Scientist: The target is a 5-dehydro-2-deoxygluconokinase from a bioreactor metagenome, possibly just one domain: MQNHQLIQTAVKLAKEAGLLVSIDLASYNVVEANLEFLKKMISDYVDIVFANEEEAKSFTGKEPDEALIHISDHCSIAVVKIGKDGSYVKSGNDHHFIAPYVADCIDTTGAGDLYAAGFLYGMASGLSLDKCGKIGSLVSSNVVEVLGAKMDDIKWESINKQVKELI

The starting design is a 63-residue minibinder: MIRFHFFPKKAPDDEEFKIHAISFDENGDAVGAYRFTIRKDDPNFVFTRSPLEPDDLPEALRR

Computed backbone of the complex, before any changes:
């Protein structure tokens, strides 16, 4: 990755400006190829890590339960997504299992992005970590039921109603 | 790909909560940038994903 210094500089400037930074380990291949760089970035600058099972294993060398613990020791919050089995969230001693929402998966495009966006919204709204995970899971489960991450107004209304009940 | 999100610690009371995201490929080149905008007031939970032009990026990220 030829632009490690550019990425590091950008993240450092964001932290100096008082922003929070999260990383989504979106590809186990890229994680493997850049492992030492990502370890340093996460330890030094990253507040939240999102990973699926394979990405967490590539990053830590561990299965999901141990990987969650390892990642959470190096950042404020670790999230390990286990597909249709749900997700785990850990921050220090605060440890949650997030039950999956049932979905008829057609297209996974945008699922990771929307999980992160829902989770971060919950955090910025002052919600507990379990509620943050539930919002992320809710939004991502709805987007996988549509092609190309294009949710209609009916799905957005359903999501909004369910989020309101969690707040 | 590896994605980074940049976001404020607390959502502004009267403003939209914005998450800026940049995706990098295995070469470290930025291959995607977008903004999630989330409204906090009113029962509507509105996610908006907008692609970012290179000029919309913080100056440090344009390198």
């Amino acid at each position: 990755m030829q632009n490690h210094q550019l990425i590091q500089t950008a993240v450092k400037l964001a932290k100096e400006a008082g922003l929070l930074v999260s990383i989504d380990l979106a590809s186990y291949n890229v994680v493997e190829a850049n492992l030492e760089f990502l370890k340093k970035m996460i330890s030094d600058y990253v507040d939240i890590v999102f990973a699926n099972e394979e990405e967490a294993k590539s990053f830590t060398g561990k299965e999901p339960d141990e990987a969650l613990i390892h990642i959470s020791d190096h950042c404020s919050i670790a999230v390990v997504k286990i597909g249709k089995d749900g997700s785990y969230v850990k921050s220090g001693n605060d440890h949650h299992f997030i039950a999956p929402y049932v979905a008829d998966c057609i297209d996974t495009t945008g699922a990771g992005d929307l999980y992160a966006a829902g989770f971060l919204y919950g955090m910025a709204s002052g919600l507990s970590l379990d509620k943050c995970g539930k919002i992320g899971s809710l939004v991502s489960s709805n987007v996988v039921e549509v092609l190309g991450a294009k949710m209609d107004d009916i799905k957005w209304e359903s999501i909004n109603k369910q989020v309101k009940e969690l707040i | 790909m590896i994605r980074f999100h940049f976001f404020p610690k607390k959502a502004p009371d009267d403003e939209e909560f914005k998450i800026h995201a940049i995706s990098f490929d295995e070469n470290g080149d930025a291959v995607g940038a977008y903004r999630f905008t989330i409204r906090k007031d009113d029962p509507n939970f509105v996610f908006t994903r907008s692609p970012l032009e290179p000029d919309d990026l913080p100056e440090a990220l344009r390198r």

How does it sit?

Colleague: Its first strand pairs with a target strand, binder Arg3, His5 and Phe7 making backbone hydrogen bonds to target Asp24, Ser22 and Leu20. On one side, binder Phe4 and Phe6 meet the target helix bearing Ile7, Val11 and Ala14. On the other, binder Phe17, Ile19 and Phe47 cover the helix around target Ala117 and Leu120. All structures and binding effects here are computed, not measured.

Scientist: What happens with glycine in place of Lys9?

Colleague: Predicted binding is unchanged. This loop lysine rests against target Leu20, which glycine only grazes. Binder Pro58 and Leu61 gain contacts, perhaps compensating. The starting design remains the parent, the one each candidate is built on and compared with.

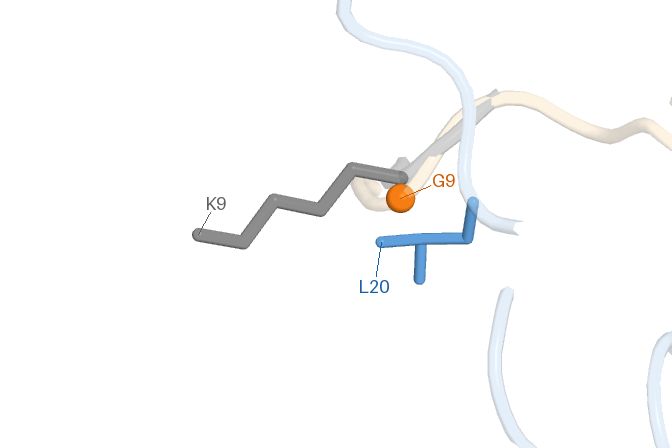
Glycine in place of Lys9 near target Leu20, with the old side chain gray, the new residue orange and the target blue. Dashes in these pictures mark polar contacts in a single prediction; only those that persist from model to model count as bonds in the text.

Scientist: And lysine in place of Arg3?

Colleague: That is predicted to be harmless, though not carried forward. Lysine is also positive, and it preserves both the salt bridge to target Asp113 and the strand pairing with Asp24.

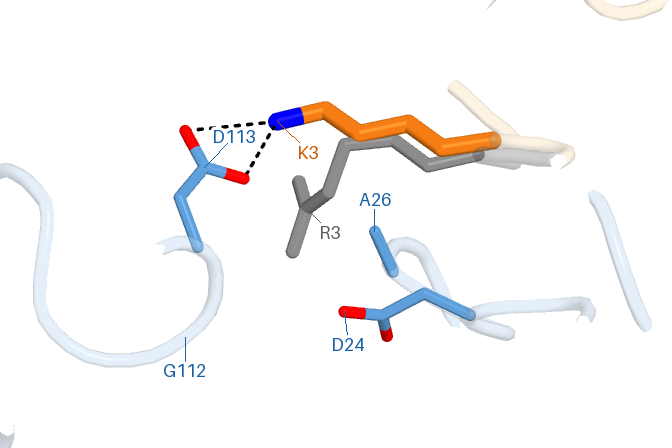
Lysine in place of Arg3, with target Asp24, Ala26 and Asp113.

Scientist: Methionine in place of Asn27?

Colleague: Computed binding holds level, so the parent stays. The loop asparagine skims the target's N-terminus. Methionine forms hydrogen bonds to target Gln2 and Asn3, but through its backbone, and they bring no evident benefit.

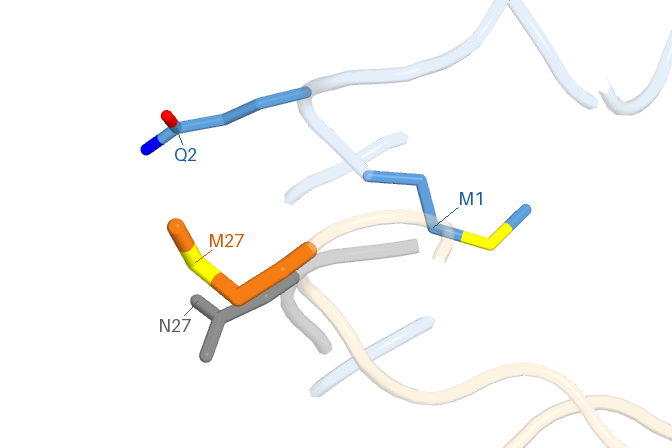
Methionine in place of Asn27, with target Met1 and Gln2.

Scientist: Suppose we combine tyrosine in place of Arg3 with valine in place of Arg63.

Colleague: Predicted binding is improved, and this becomes the parent. Tyrosine keeps the strand pairing, trading the salt bridge to target Asp113 for contact with target Ala26. Valine gives up the terminal arginine's contact with target Leu6. Binder Ile2, Phe6 and Phe45 gain hydrophobic contacts. Neither replacement can take the credit alone, but that salt bridge appears dispensable.

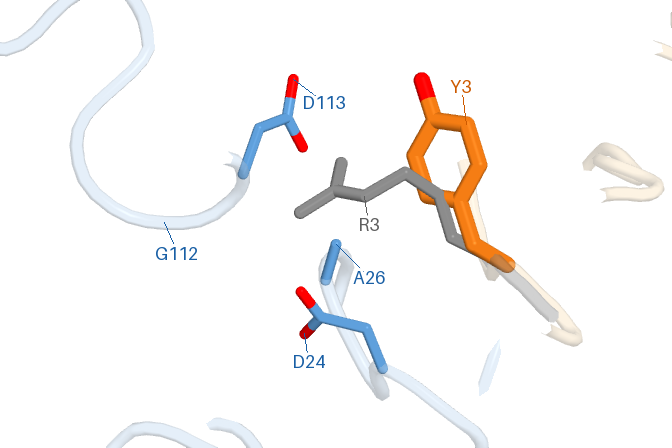
Tyrosine in place of Arg3, with target Asp24, Ala26 and Asp113.

Scientist: What about tryptophan in place of Phe4?

Colleague: Computed binding goes down, and it is dropped. Tryptophan retains phenylalanine's contacts with target Ile7, Val11, Ile23 and Met41 and adds Val21, so the contacts don't explain the loss. The larger ring may fit this hydrophobic pocket less comfortably.

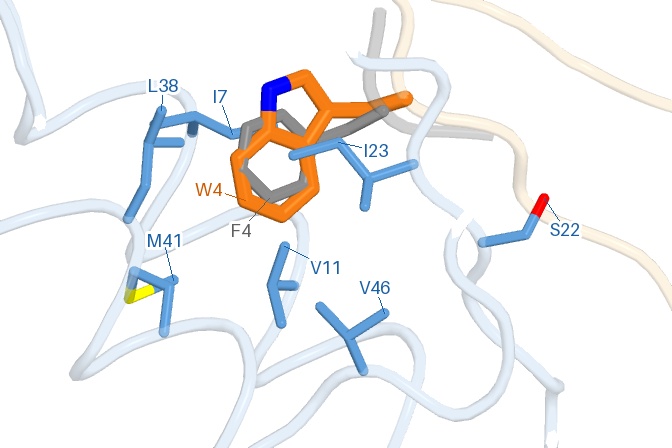
Tryptophan in place of Phe4, amid target Ile7, Val11, Ile23 and Met41.

Scientist: Leucine in place of Pro58?

Colleague: This candidate is expected to be a stronger binder and takes over as parent. Proline, in the binder's helix, only brushes target Thr9 and Leu13, whereas leucine nestles against Leu6, Ala10 and Leu13. It probably covers that greasy helix face better, and leucine also suits helices.

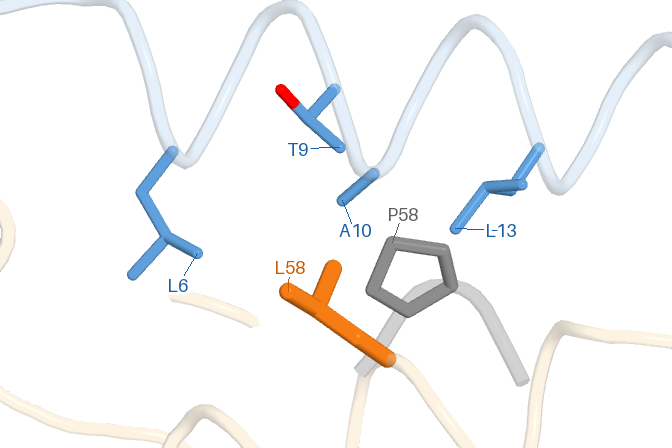
Leucine in place of Pro58, with target Leu6, Thr9, Ala10 and Leu13.

Scientist: How about arginine in place of Ile19, plus methionine in place of Phe36?

Colleague: The pair is computed to be unfavorable and is discarded. Arginine still reaches target Ala117 and Leu120, but brings charge to a nonpolar patch. Methionine loses the ring's contacts with target Asp113, Leu114 and Ala117, and binder His5 loses its side-chain hydrogen bond to target Ser22. Either strand replacement could be responsible.

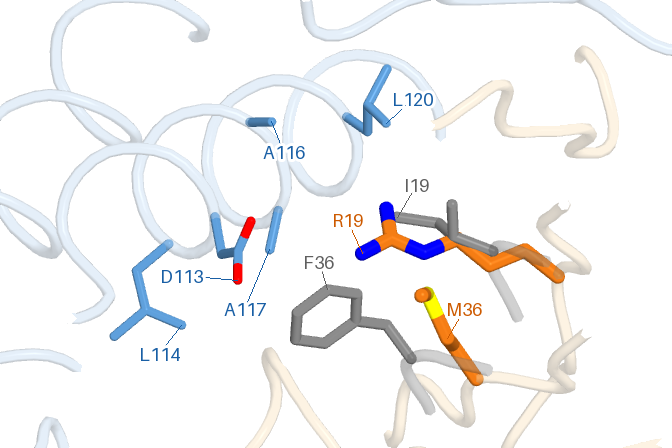
Arginine in place of Ile19 and methionine in place of Phe36, with target Asp113, Leu114, Ala117 and Leu120.

Scientist: Tryptophan in place of Phe7?

Colleague: Predicted binding is about the same, and the parent stands. Tryptophan keeps the backbone bond to target Leu20 and the contact with Leu120, but loses phenylalanine's packing against Leu20, Val21, Ser22 and Ile48. Why that costs nothing is unclear.

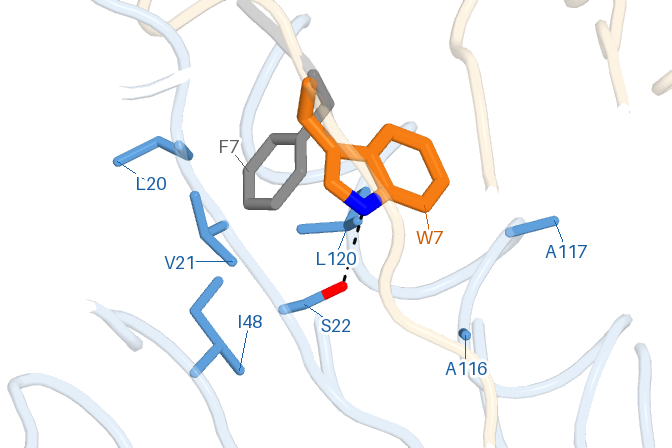
Tryptophan in place of Phe7, with target Leu20, Ser22, Ile48 and Leu120.

Scientist: Arginine in place of Lys10?

Colleague: It is computed to be neutral and isn't kept. Both positive side chains sit in a loop and scarcely reach target Ala124, so little seems at stake.

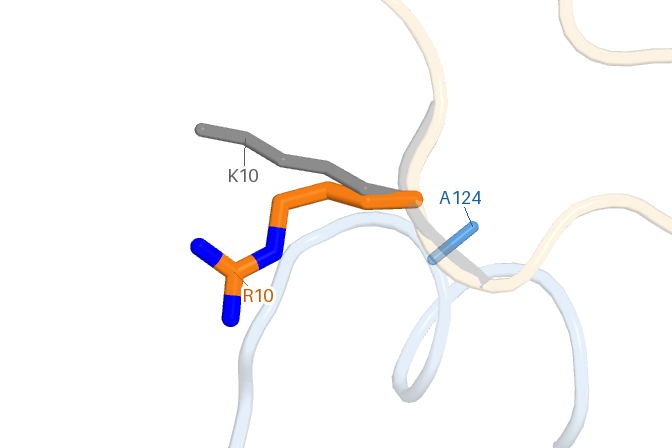
Arginine in place of Lys10, near target Ala124.

Scientist: What does phenylalanine in place of Ile22 do?

Colleague: It is predicted to be harmful, so isoleucine stays. From the second strand, isoleucine touches target Leu6, while the ring finds no stable partner. Binder Phe24 and Ala30 lose contacts too, suggesting that the bulk disturbs its neighbors.

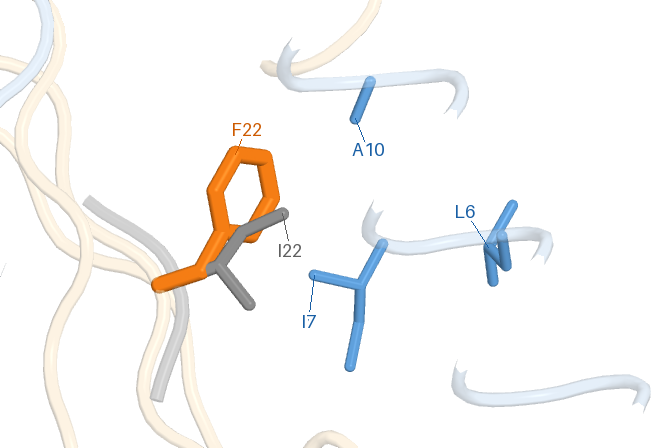
Phenylalanine in place of Ile22, with target Leu6, Ile7 and Ala10.

Scientist: And phenylalanine in place of Pro54?

Colleague: Computed binding goes up, giving a new parent. Both residues contact target Leu6 from the binder's helix, though the ring may cover it more fully. Small shifts may also contribute: binder Phe4 reaches target Val46, binder Ile22 reaches target Ala10, and binder Phe24 exchanges target Leu38 for Phe37.

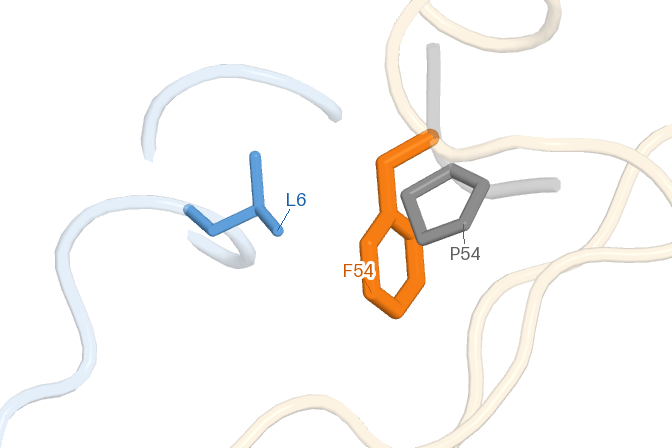
Phenylalanine in place of Pro54, against target Leu6.

Scientist: Consider glutamine in place of Glu26, phenylalanine in place of Ala30, asparagine in place of Asp42 and glutamine in place of Asn44.

Colleague: That candidate is expected to be a weaker binder and is set aside. Among these loop residues, Gln26 keeps target Val30 but loses a backbone bond to target Gln2. Phe30 trades contact with target Leu6 for a backbone bond to Asn3. Position 42 stays uninvolved, and Gln44 gains target Trp156. Binder Phe17 also loses target Leu120 and Tyr121. No single cause can be picked out.

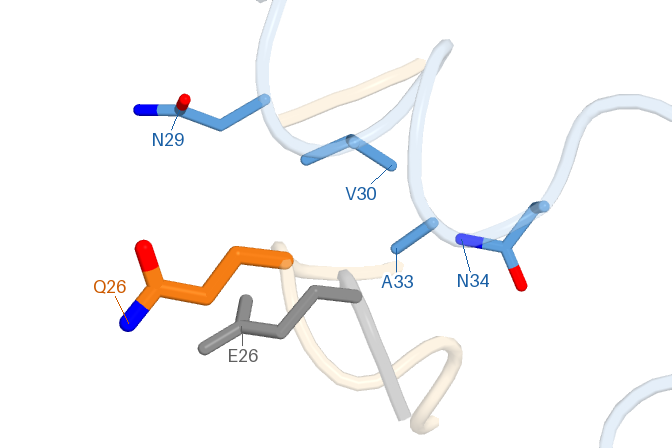
Glutamine in place of Glu26, with target Val30, Ala33 and Asn34.

Scientist: What of threonine in place of Tyr3, arginine in place of both Lys9 and Lys10, and phenylalanine in place of Lys40?

Colleague: Together they are predicted to be helpful, and all enter the parent. Thr3 keeps the strand pairing but releases target Ala26. Arg9 still lies against target Leu20, and Arg10 remains peripheral. Where Lys40 hardly reaches target Tyr121, the new ring settles among Gly118, Tyr121, Val139, Trp156 and Ile159. Filling that hydrophobic pocket from a loop is the likeliest explanation, although no candidate isolates it.

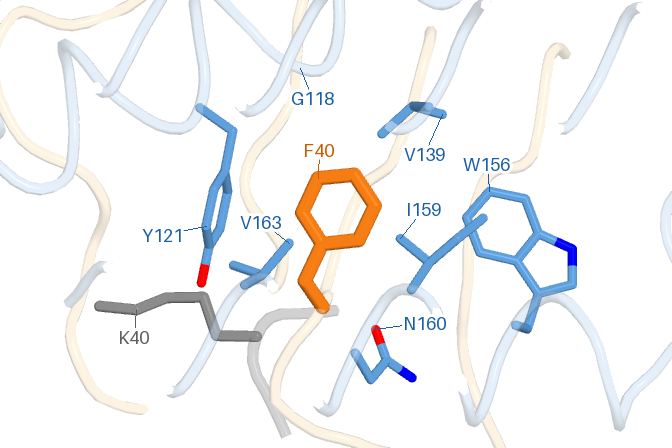
Phenylalanine in place of Lys40 among target Tyr121, Val139, Trp156 and Ile159, with the old binder laid onto the new pose.

Scientist: Arginine in place of Asn44?

Colleague: Predicted binding is unchanged, and so is the parent. Asparagine has no lasting contact, while arginine forms a salt bridge with target Asp153. Such loop charge pairs may gain little because water competes for both partners.

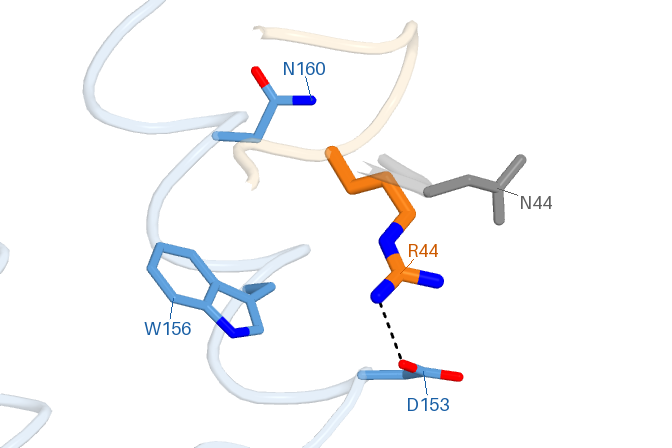
Arginine in place of Asn44 near target Asp153 and Trp156, with the old binder laid onto the new pose.

Scientist: Arginine in place of Glu26, together with glycine in place of Ala30?

Colleague: Computed binding goes down sharply, so the parent is retained. There, Glu26 makes backbone bonds to target Gln2 and Asn34 and touches Val30, while Ala30 meets target Leu6. The candidate has no reliable placement, so its contacts can't be read. Charge reversal or a floppier loop might be to blame.

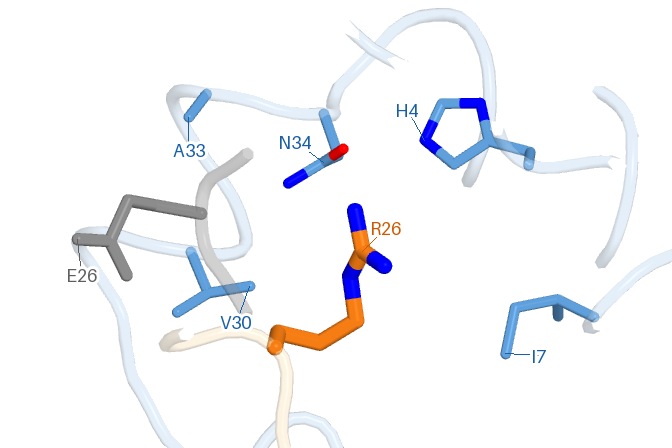
Arginine in place of Glu26 near target His4, Val30 and Asn34, with the variant laid onto the parent's pose.

Scientist: Serine in place of the binder's Met1?

Colleague: This is predicted to be harmless, and the parent stays. Either residue merely skims target Ala26, Ser27 and Val30 from the chain's end.

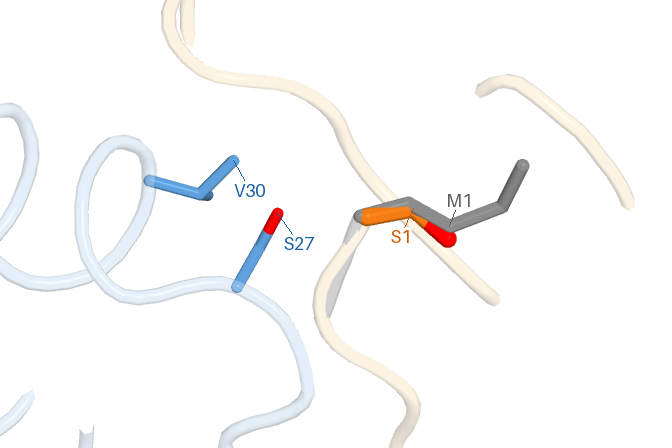
Serine in place of binder Met1, with target Ser27 and Val30.

Scientist: Alanine in place of Glu26?

Colleague: Computed binding doesn't move, and glutamate is kept. Alanine preserves the backbone bonds to target Gln2 and Asn34 and the contact with Val30. The negative charge thus looks unnecessary, so its loss alone probably doesn't explain the result with arginine and glycine.

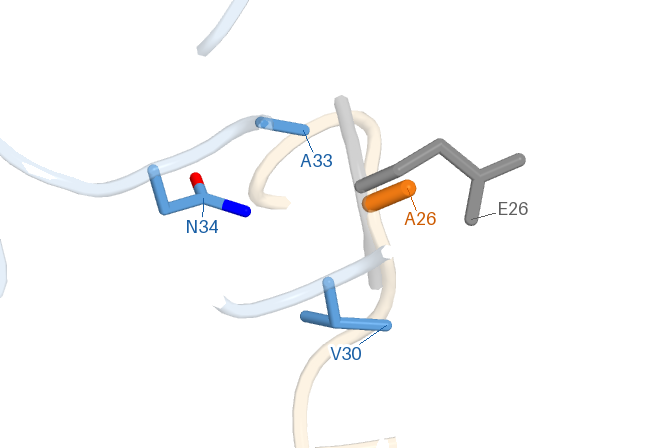
Alanine in place of Glu26, with target Val30, Ala33 and Asn34.

Scientist: Leucine in place of Ala11, with methionine in place of Phe24?

Colleague: The pair is computed to be neutral and isn't adopted. Leucine keeps the loop's backbone bond to target Ala124 and adds Tyr121. Methionine meets target Ile7, Asn34 and Phe37, as the ring does. Binder Phe4 loses target Met41 and Val46, so gains and losses may cancel.

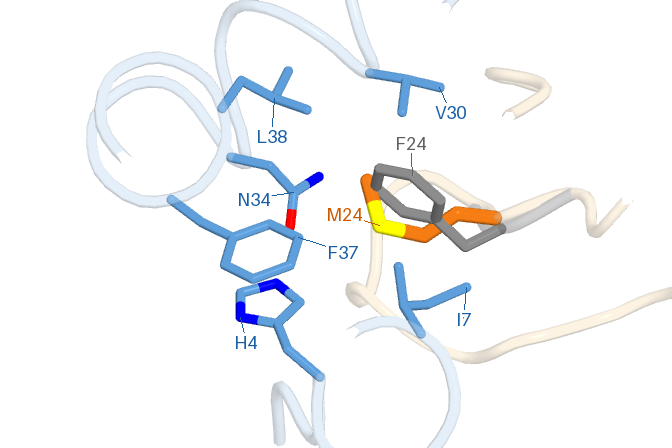
Methionine in place of Phe24, with target Ile7, Asn34 and Phe37.

Scientist: Lysine in place of Arg9?

Colleague: Predicted binding is unchanged again, leaving the parent as it is. Both long side chains lean on target Leu20, so this arginine probably contributes little to the earlier combined gain.

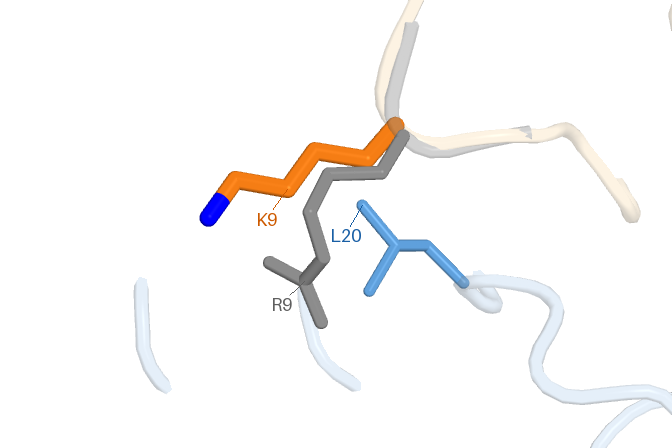
Lysine in place of Arg9, beside target Leu20.

Scientist: Which design comes out best overall?

Colleague: The current parent, carrying Thr3, Arg9, Arg10, Phe40, Phe54, Leu58 and Val63. It has a confidently modelled interface and is expected to be a much stronger binder than the start: MITFHFFPRRAPDDEEFKIHAISFDENGDAVGAYRFTIRFDDPNFVFTRSPLEFDDLLEALRV

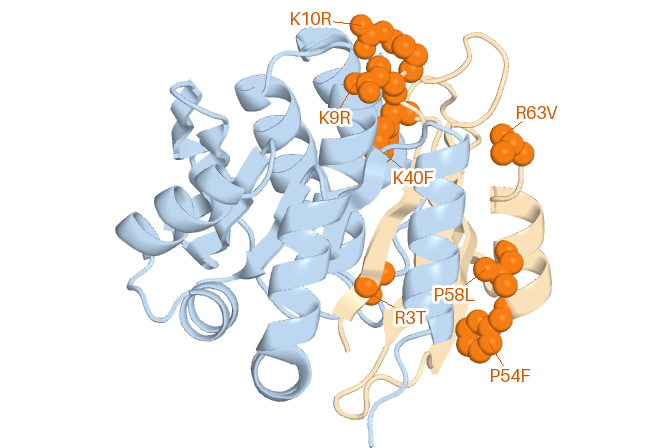
The final complex, with the target pale blue, the binder pale orange and side chains differing from the start as orange spheres.

Scientist: So what does this target want from a binder?

Colleague: The predictions favor a strand paired with target Leu20 through Asp24, with hydrophobic side chains on both flanks. On one flank, binder Ile2, Phe4, Phe6, Ile22 and Phe24 form the core, while Phe54 and Leu58 outdo prolines against target Leu6 and its helix. On the other, binder Phe7, Phe17, Ile19 and Phe47 cover the helix around target Leu120, and an aromatic ring at 40 appears to suit the pocket by target Trp156. Binder positions 1, 3, 9, 10, 27 and 44 tolerate the changes tried, and the salt bridges from 3 and 44 show no clear benefit.

The predictions argue against extra bulk at binder positions 4 and 22. Less certainly, since these replacements come in combinations, they discourage charge at 19, losing the ring at 36, and changing positions 26 and 30 together.